Target, a sulfurtransferase: MAIEANGKTFETDEEGYLVNLSEWEPAVAEVMAKEDDLELTDEHWDIINFLREYYEEYQIAPAVRVLTKAVGKKLGKEKGNSKYLYALFPYGPGKQACRFAGLPKPTGCI

Starting nanobody, numbered sequentially along the chain: QVQLQESGGGLVQAGGSLRLSCAASGNISLSFEMGWYRQAPGKEREFVAAITSIGRIKYADSVKGRFTISRDNAKNTVYLQMNSLKPEDTAVYYCASDYGRYWGQGTQVTVSS

Here is the predicted structure of the unmutated complex.
């Protein structure tokens, strides 16, 4: 499968994750979000940027429980909670946000 | 929205040094990545260096050992110290943030032989 962004084609797997993670650019996240009927706000990008920084450091895509705690430590308790994250990513803040961020599918998560 | 302003470009002889600065303003995220790209005439824009909010740094192979990226989080400013400059480093240098989500207007660096 594939998505089109910035005049480029990006290969995705059956679940919509990028095949070549190194090819990710911000426009990919915008296209994926539009396919989910979401418009990305600065608050979404705070989480997406956090996820990319997290993956650069630990080489693992965090599941929602780990993401929630890590967001709380970095961005504060008002953002590091399930209600906040599900409001931004209603189809699953682990799966949906990692997909938008060009990370692999989170392990052990739903 | 983020705005990026570069400064510090100019003309320098080969073997010389320059220091570029880029100040960010607007809605700055706490995971704000900043970096430098460059584009020589007739070439594609290429990655130079980047630094994350936690200080993780990456360099292009062509500049390792000669260029040093750093940031001042209190000023939301990133710096690129360019030493041992070569004519091949001649380009417009662009500040970018959040993996290319935001871009500055660029500053010219010209290295004469």
């Amino acid at each position: 499968m594939a998505i089109e962004a910035n005049g480029k084609t990006f290969e995705t797997d059956e679940e919509g994750y990028l095949v070549n993670l190194s090819e990710w650019e911000p426009a990919v996240a915008e296209v994926m979000a539009k396919e989910d009927d979401l418009e990305l706000t600065d608050e979404h990008w705070d989480i997406i940027n956090f996820l990319r920084e997290y993956y650069e450091e630990y080489q693992i895509a965090p599941a929602v429980r780990v993401l929630t705690k890590a967001v709380g430590k970095k961005l504060g308790k008002e953002k590091g909670n399930s209600k906040y994250l599900y409001a931004l990513f209603p189809y699953g803040p682990g799966k949906q946000a990692c997909r938008f961020a060009g990370l692999p599918k989170p392990t052990g998560c739903i | 929205q983020v705005q990026l302003q570069e400064s510090g470009g100019g003309l320098v002889q080969a073997g010389g040094s320059l220091r570029l600065s880029c100040a960010a303003s607007g809605n700055i995220s706490l995971s704000f990545e900043m970096g430098w790209y460059r584009q020589a005439p007739g070439k594609e824009r290429e990655f130079v260096a980047a630094i994350t909010s936690i200080g993780r740094i990456k360099y292009a192979d062509s500049v390792k050992g000669r260029f040093t990226i750093s940031r001042d989080n209190a000023k939301n400013t990133v710096y690129l110290q360019m030493n041992s400059l070569k004519p091949e480093d001649t380009a417009v240098y662009y500040c970018a943030s959040d993996y290319g989500r935001y871009w500055g207007q660029g500053t010219q660096v010209t290295v004469s032989s």

All structures and binding outcomes here were computed, and none was measured.

## Step 1: S31->N and T52->H

In the starting nanobody, S31 in CDR1 rested against the target's N49 and F50, and T52 in CDR2 lay against its E53. The predicted effect of the pair was positive, so the variant became the baseline, the best design so far and the parent for further mutations.

H52 hydrogen-bonded to target E53 and also reached E56, while N31 had no stable partner. Elsewhere, the binder gained a salt bridge from R56 to target E56 and a hydrogen bond from Y99 to target E53, but lost hydrogen bonds to the target's D42 and K74. Closer engagement of the glutamates may have outweighed the losses, though neither mutation was tested alone.

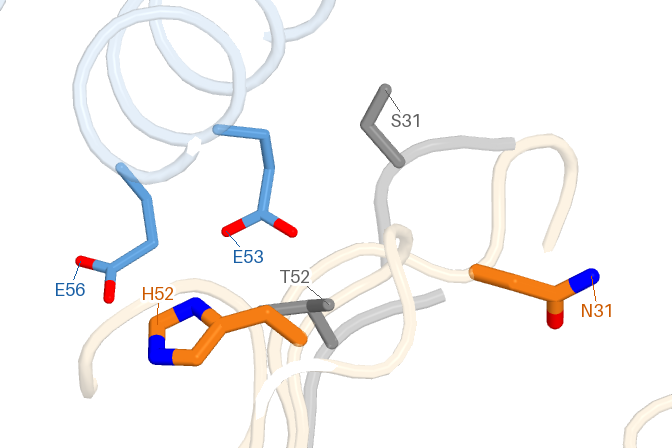
S31->N and T52->H near target E53 and E56, with the old binder laid onto the new pose, old side chains in gray, new ones in orange and target residues in blue. In every panel, a dashed line is a polar contact in that particular model; a bond that most other predictions lack is treated as absent in the text.

## Step 2: F32->W and R56->W

F32 in CDR1 touched target N49 and F50, while R56 in CDR2 held target E56 through a salt bridge and a hydrogen bond to its backbone. The variant was predicted to bind far worse and was dropped.

No reliable pose emerged, so there were no new contacts to inspect. Tryptophan could not replace arginine's charge beside a glutamate, which made position 56 a plausible cause.

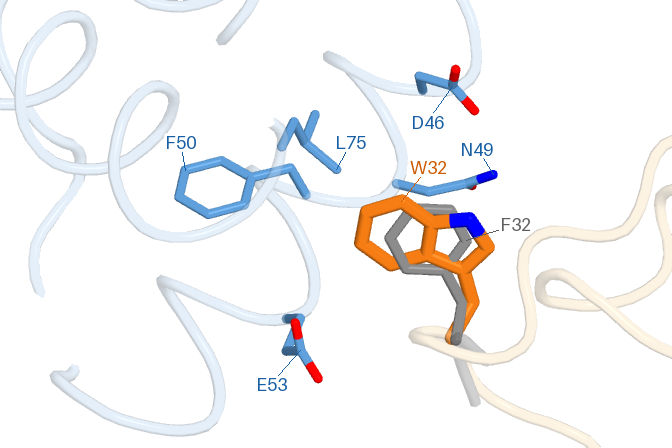
F32->W with target D46, N49, F50, E53 and L75.

## Step 3: I54->R and D98->N

I54 in CDR2 leaned on target E57, and D98 in CDR3 hydrogen-bonded to target N49. Together, the mutations were predicted to destabilize the complex severely, and the baseline stayed.

The binder could not be placed with confidence. Arginine near a glutamate looked reasonable, and asparagine could still form hydrogen bonds, so the old contacts did not explain the result.

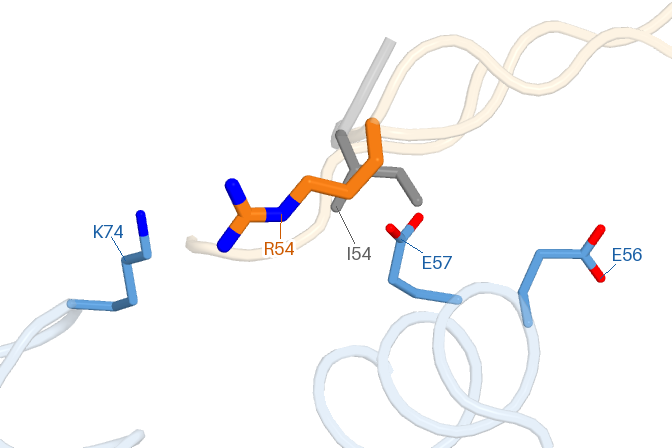
I54->R with target E56, E57 and K74.

## Step 4: S53->K and R101->S

S53 in CDR2 made backbone and side-chain hydrogen bonds to target E53. R101 in CDR3 formed a salt bridge with target D42 and lay against W45. The predicted effect was strongly negative, and neither mutation was kept.

The binding mode became uncertain. Serine lacked the charge and reach of R101, and lysine may have been too long for the close hydrogen bonding at binder position 53. Either could have been responsible.

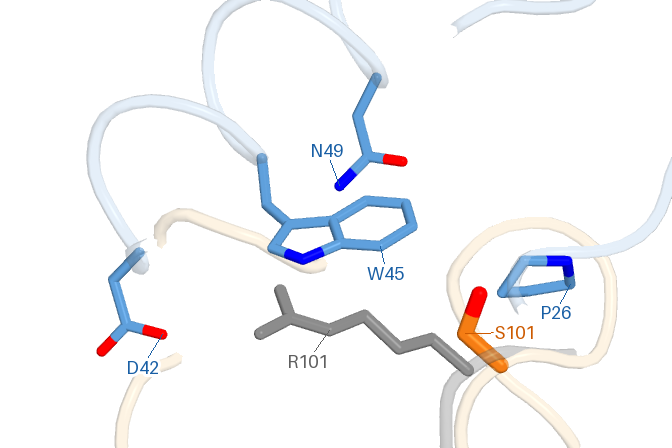
R101->S, laid onto the earlier design's pose, with target P26, D42, W45 and N49.

## Step 5: R56->Q and R101->K

Both binder arginines had acidic partners on the target, R56 pairing with E56 and R101 with D42. This variant was predicted to bind much worse than the baseline and was discarded.

It yielded no trustworthy pose. Glutamine removed a charge, while lysine kept one but gave up the flat guanidinium group, so both pairings may have suffered.

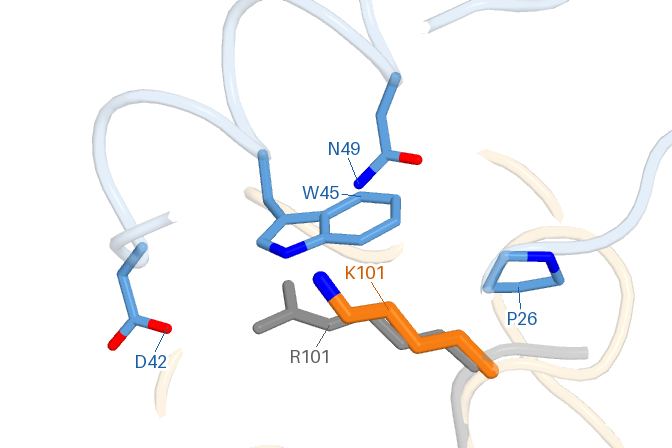
R101->K, overlaid on the earlier design's pose, with target P26, D42, W45 and N49.

## Step 6: Y99->K and R101->H

Y99 in CDR3 sat against the target's W24, R52 and E53 and hydrogen-bonded to the last, while nearby R101 engaged target D42 and W45. A large negative effect was predicted, leaving the baseline unchanged.

With no dependable structure, the cause could only be inferred. Lysine replaced an aromatic ring with a positive charge near target R52, and the shorter, mostly neutral histidine was unlikely to maintain the salt bridge.

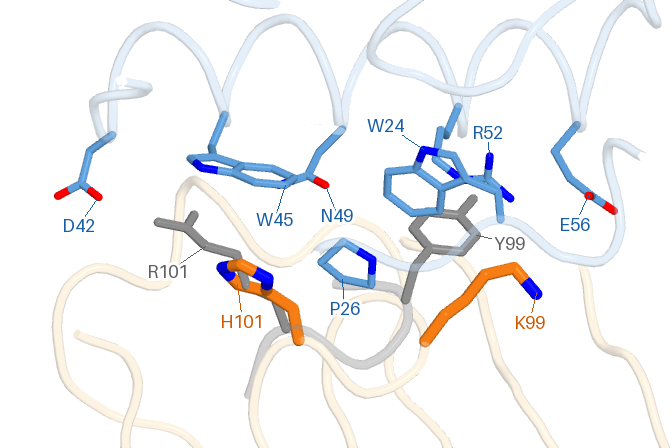
Y99->K and R101->H, laid onto the earlier design's pose, with target residues including W24, D42, W45 and R52.

## Step 7: R56->H and Y99->L

These mutations replaced the binder arginine paired with target E56 and the tyrosine resting on target W24, R52 and E53. They were predicted to destabilize the complex greatly and were set aside.

The prediction did not settle on a convincing arrangement. Histidine probably weakened the charge pairing, and leucine, although hydrophobic, offered neither a broad ring face nor a hydroxyl.

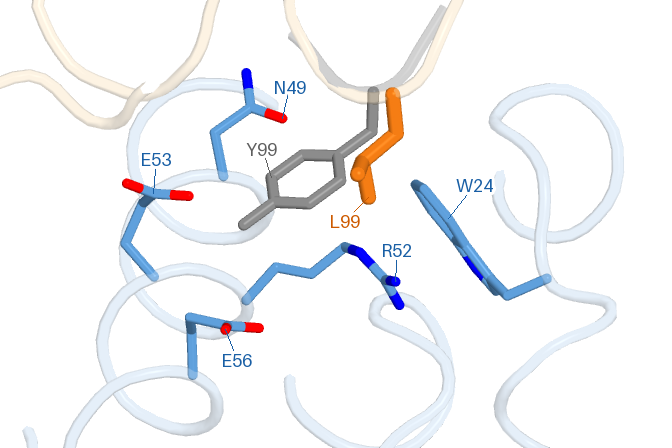
Y99->L, overlaid on the earlier design's pose, with target W24, N49, R52, E53 and E56.

## Step 8: F32->W and D98->Q

Both binder residues met target N49, D98 through a hydrogen bond and F32 through packing that extended to F50. The variant was predicted to bind better and became the new baseline.

W32 kept the contacts with target N49 and F50 and spread onto D46, E53 and L75. Q98 preserved the hydrogen bond to N49. The larger ring may have covered this helical surface more fully, and removing a negative charge may have suited the acidic face. Their shares could not be separated, but W32 was evidently tolerated here, which pointed toward R56->W as the problem in step 2.

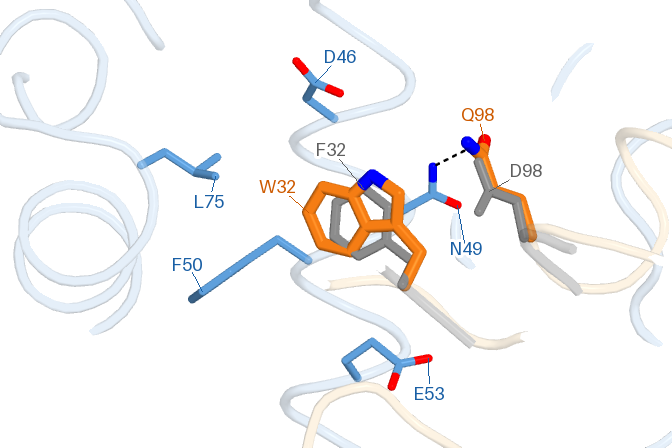
F32->W and D98->Q with target D46, N49, F50, E53 and L75.

## Step 9: R101->K

In this baseline, binder R101 lay along target P26 and W45 and formed its salt bridge with D42. Lysine alone had a strongly negative predicted effect, so arginine stayed.

No credible pose remained even though the charge was conserved. The site probably depended on arginine's reach, or on a guanidinium group that can both bond to a carboxylate and lie against a ring. This mutation might also have been enough to account for step 5.

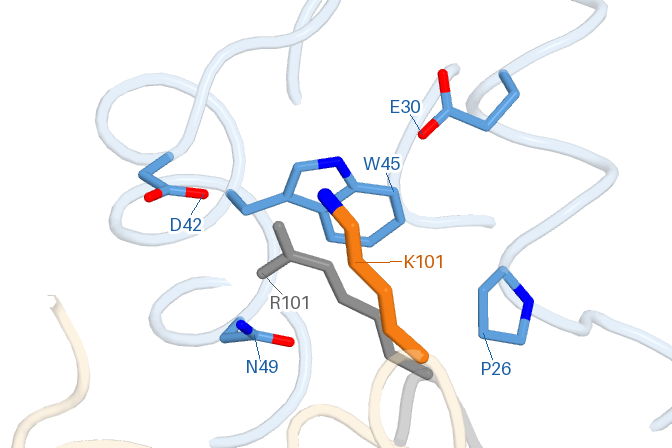
R101->K with target P26, E30, D42, W45 and N49.

## Step 10: N31->S and H52->R

Binder N31 only grazed target K74, and H52 rested on target E56. With serine restored at 31 and arginine at 52, the nanobody was predicted to bind far worse, and the baseline held.

S31 made only marginal contact with target E53. R52 formed a salt bridge to target E56, but binder R56 lost its own bridge to that residue. Binder S53 and I54 also lost some packing, although S53 gained a hydrogen bond to target K74. The arginines may have competed for the same glutamate and disturbed the seating of CDR2.

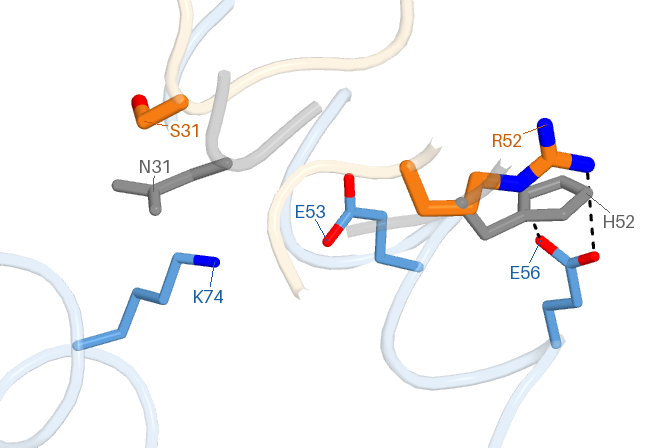
H52->R and N31->S with target E53, E56 and K74.

## Step 11: E33->D

E33 in CDR1 had only a faint contact with target E53. Shortening it by a methylene was predicted to destabilize the complex severely, and the mutation was rejected.

The variant had no reliable pose, which so slight a contact did not explain. E33 may instead have helped to shape the binder's own loops.

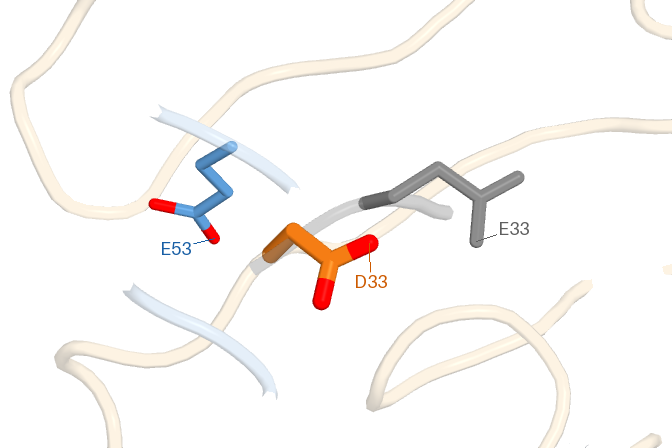
E33->D with target E53.

## Step 12: S53->G and G100->A

Binder S53 packed against target E53 and hydrogen-bonded to it, while G100 in CDR3 just brushed target P26. The predicted effect was large and negative, so both original residues were retained.

G53 kept the backbone hydrogen bond but lost the side-chain bond and the packing, and A100 still hardly reached P26. New contacts from binder L30 to target D46 and from W32 to target K74 did not compensate. Losing the serine hydroxyl was a likely cost, though alanine could also have strained CDR3.

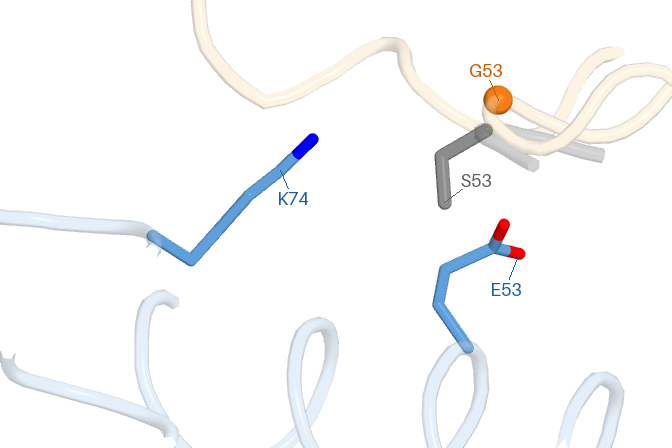
S53->G with target E53 and K74.

## Step 13: W32->Q and R101->Y

Binder W32 covered target D46, N49, F50, E53 and L75, and R101 engaged target P26, D42 and W45. The double mutant was predicted to bind much worse and went no further.

Its placement on the target was unresolved. Glutamine probably could not match the indole's broad packing, and tyrosine had no charge to offer D42.

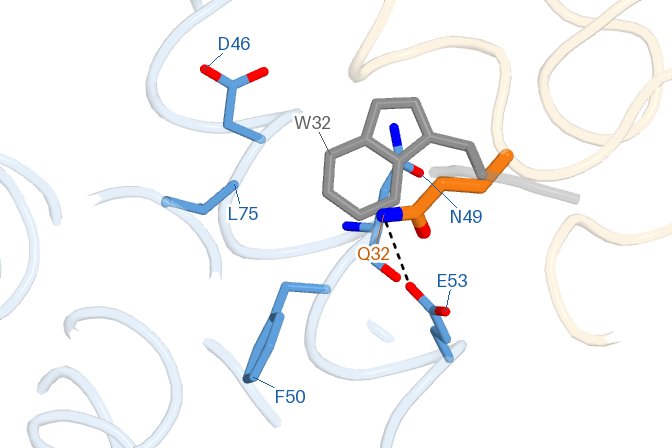
W32->Q with target D46, N49, F50, E53 and L75.

## Step 14: R56->N and Q98->S

Binder R56 gripped both the side chain and backbone of target E56, and Q98 hydrogen-bonded to target N49. The pair was predicted to destabilize the complex strongly, and the baseline was kept.

No pose was firm enough to read. Both replacements were polar but shorter, so they may have fallen short of their partners, and asparagine also lacked the positive charge.

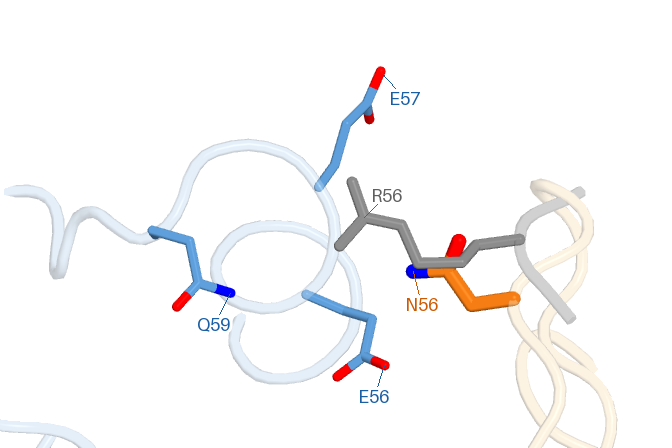
R56->N with target E56, E57 and Q59.

## Step 15: Y99->W

Binder Y99 contacted target W24, R52 and E53, with a hydrogen bond to E53. Tryptophan was predicted to stabilize the complex and was carried into the baseline.

W99 kept those packing partners and added target N49. The hydrogen bond disappeared, as did a contact between binder I54 and target E56. Because this mutation came alone, the gain belonged to it, suggesting that aromatic surface mattered more here than tyrosine's hydroxyl.

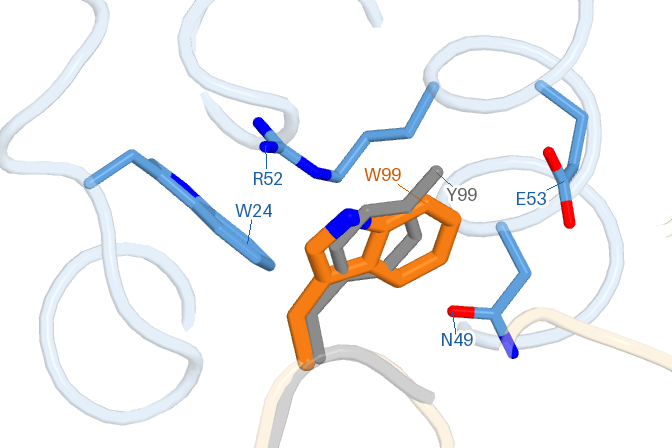
Y99->W with target W24, N49, R52 and E53.

## Step 16: H52->T and I54->G

In CDR2, H52 hydrogen-bonded to target E53 and touched E56, while I54 lay against target E57. The predicted effect was positive, and both mutations joined the baseline.

The restored T52 simply packed against target E53, and G54 scarcely met the target. The gains appeared elsewhere: binder R56 formed a salt bridge with target E57, and binder S53 and W32 hydrogen-bonded to target K74 and D46, respectively, although S53 lost some packing. Smaller side chains may have let the loop settle and opened access to E57. The result also showed that H52 was dispensable in this setting.

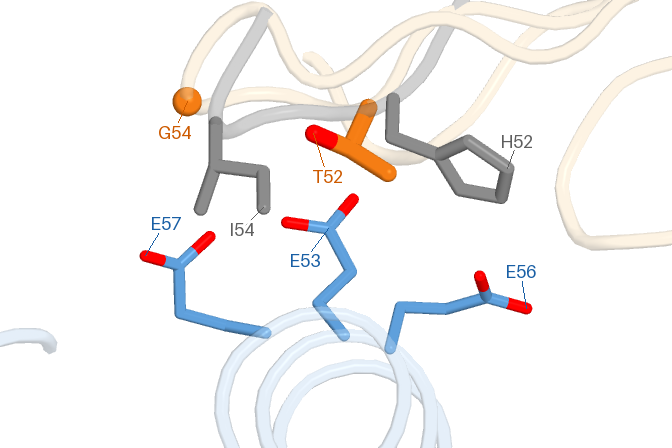
H52->T and I54->G with target E53, E56 and E57.

## Step 17: R56->I and R101->V

Binder R56 bonded to the backbone of target E56 and paired with E57, while R101 paired with target D42 beside P26 and W45. With both made hydrophobic, the variant was predicted to bind far worse and was not kept.

I56 only skimmed the glutamates. V101 still touched P26 and W45 but had no salt bridge, suggesting that nonpolar contact could not stand in for the lost polar interactions.

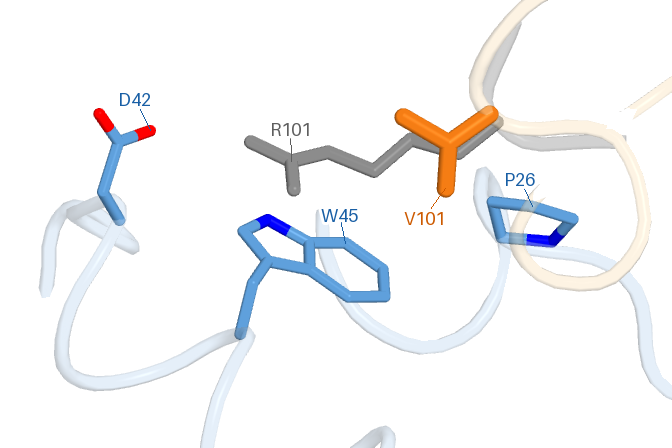
R101->V with target P26, D42 and W45.

## What the predictions favored

The best design came from step 16 and was predicted to bind far better than the start. It carried S31->N, F32->W, I54->G, D98->Q and Y99->W.

Final sequence: QVQLQESGGGLVQAGGSLRLSCAASGNISLNWEMGWYRQAPGKEREFVAAITSGGRIKYADSVKGRFTISRDNAKNTVYLQMNSLKPEDTAVYYCASQWGRYWGQGTQVTVSS

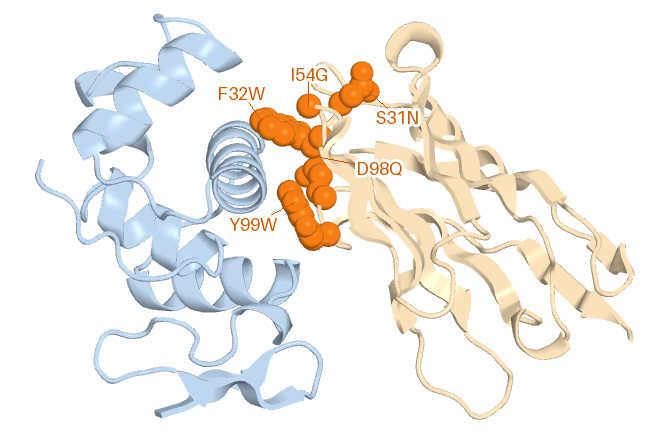
The whole final complex, with the target in pale blue, the binder in pale orange and side chains that differ from the start as orange spheres.

On this acidic, mostly helical face, the predictions favored large aromatics flanked by arginines. Binder W32 covered the target patch around N49, F50 and L75, and W99 covered the one around W24 and R52. R101 paired with target D42, where even lysine was no substitute, and R56 engaged target E56 and E57, though it was never mutated alone.

Between them, the favored design used neutral hydrogen-bonding side chains, S53 for target E53 and K74 and Q98 for target N49, along with small residues at binder positions 52 and 54. The predictions argued against replacing either arginine or shortening binder E33. Less directly, through paired mutations, they also disfavored arginine at binder position 52, removal of the S53 hydroxyl, and nonaromatic residues at 32 or 99.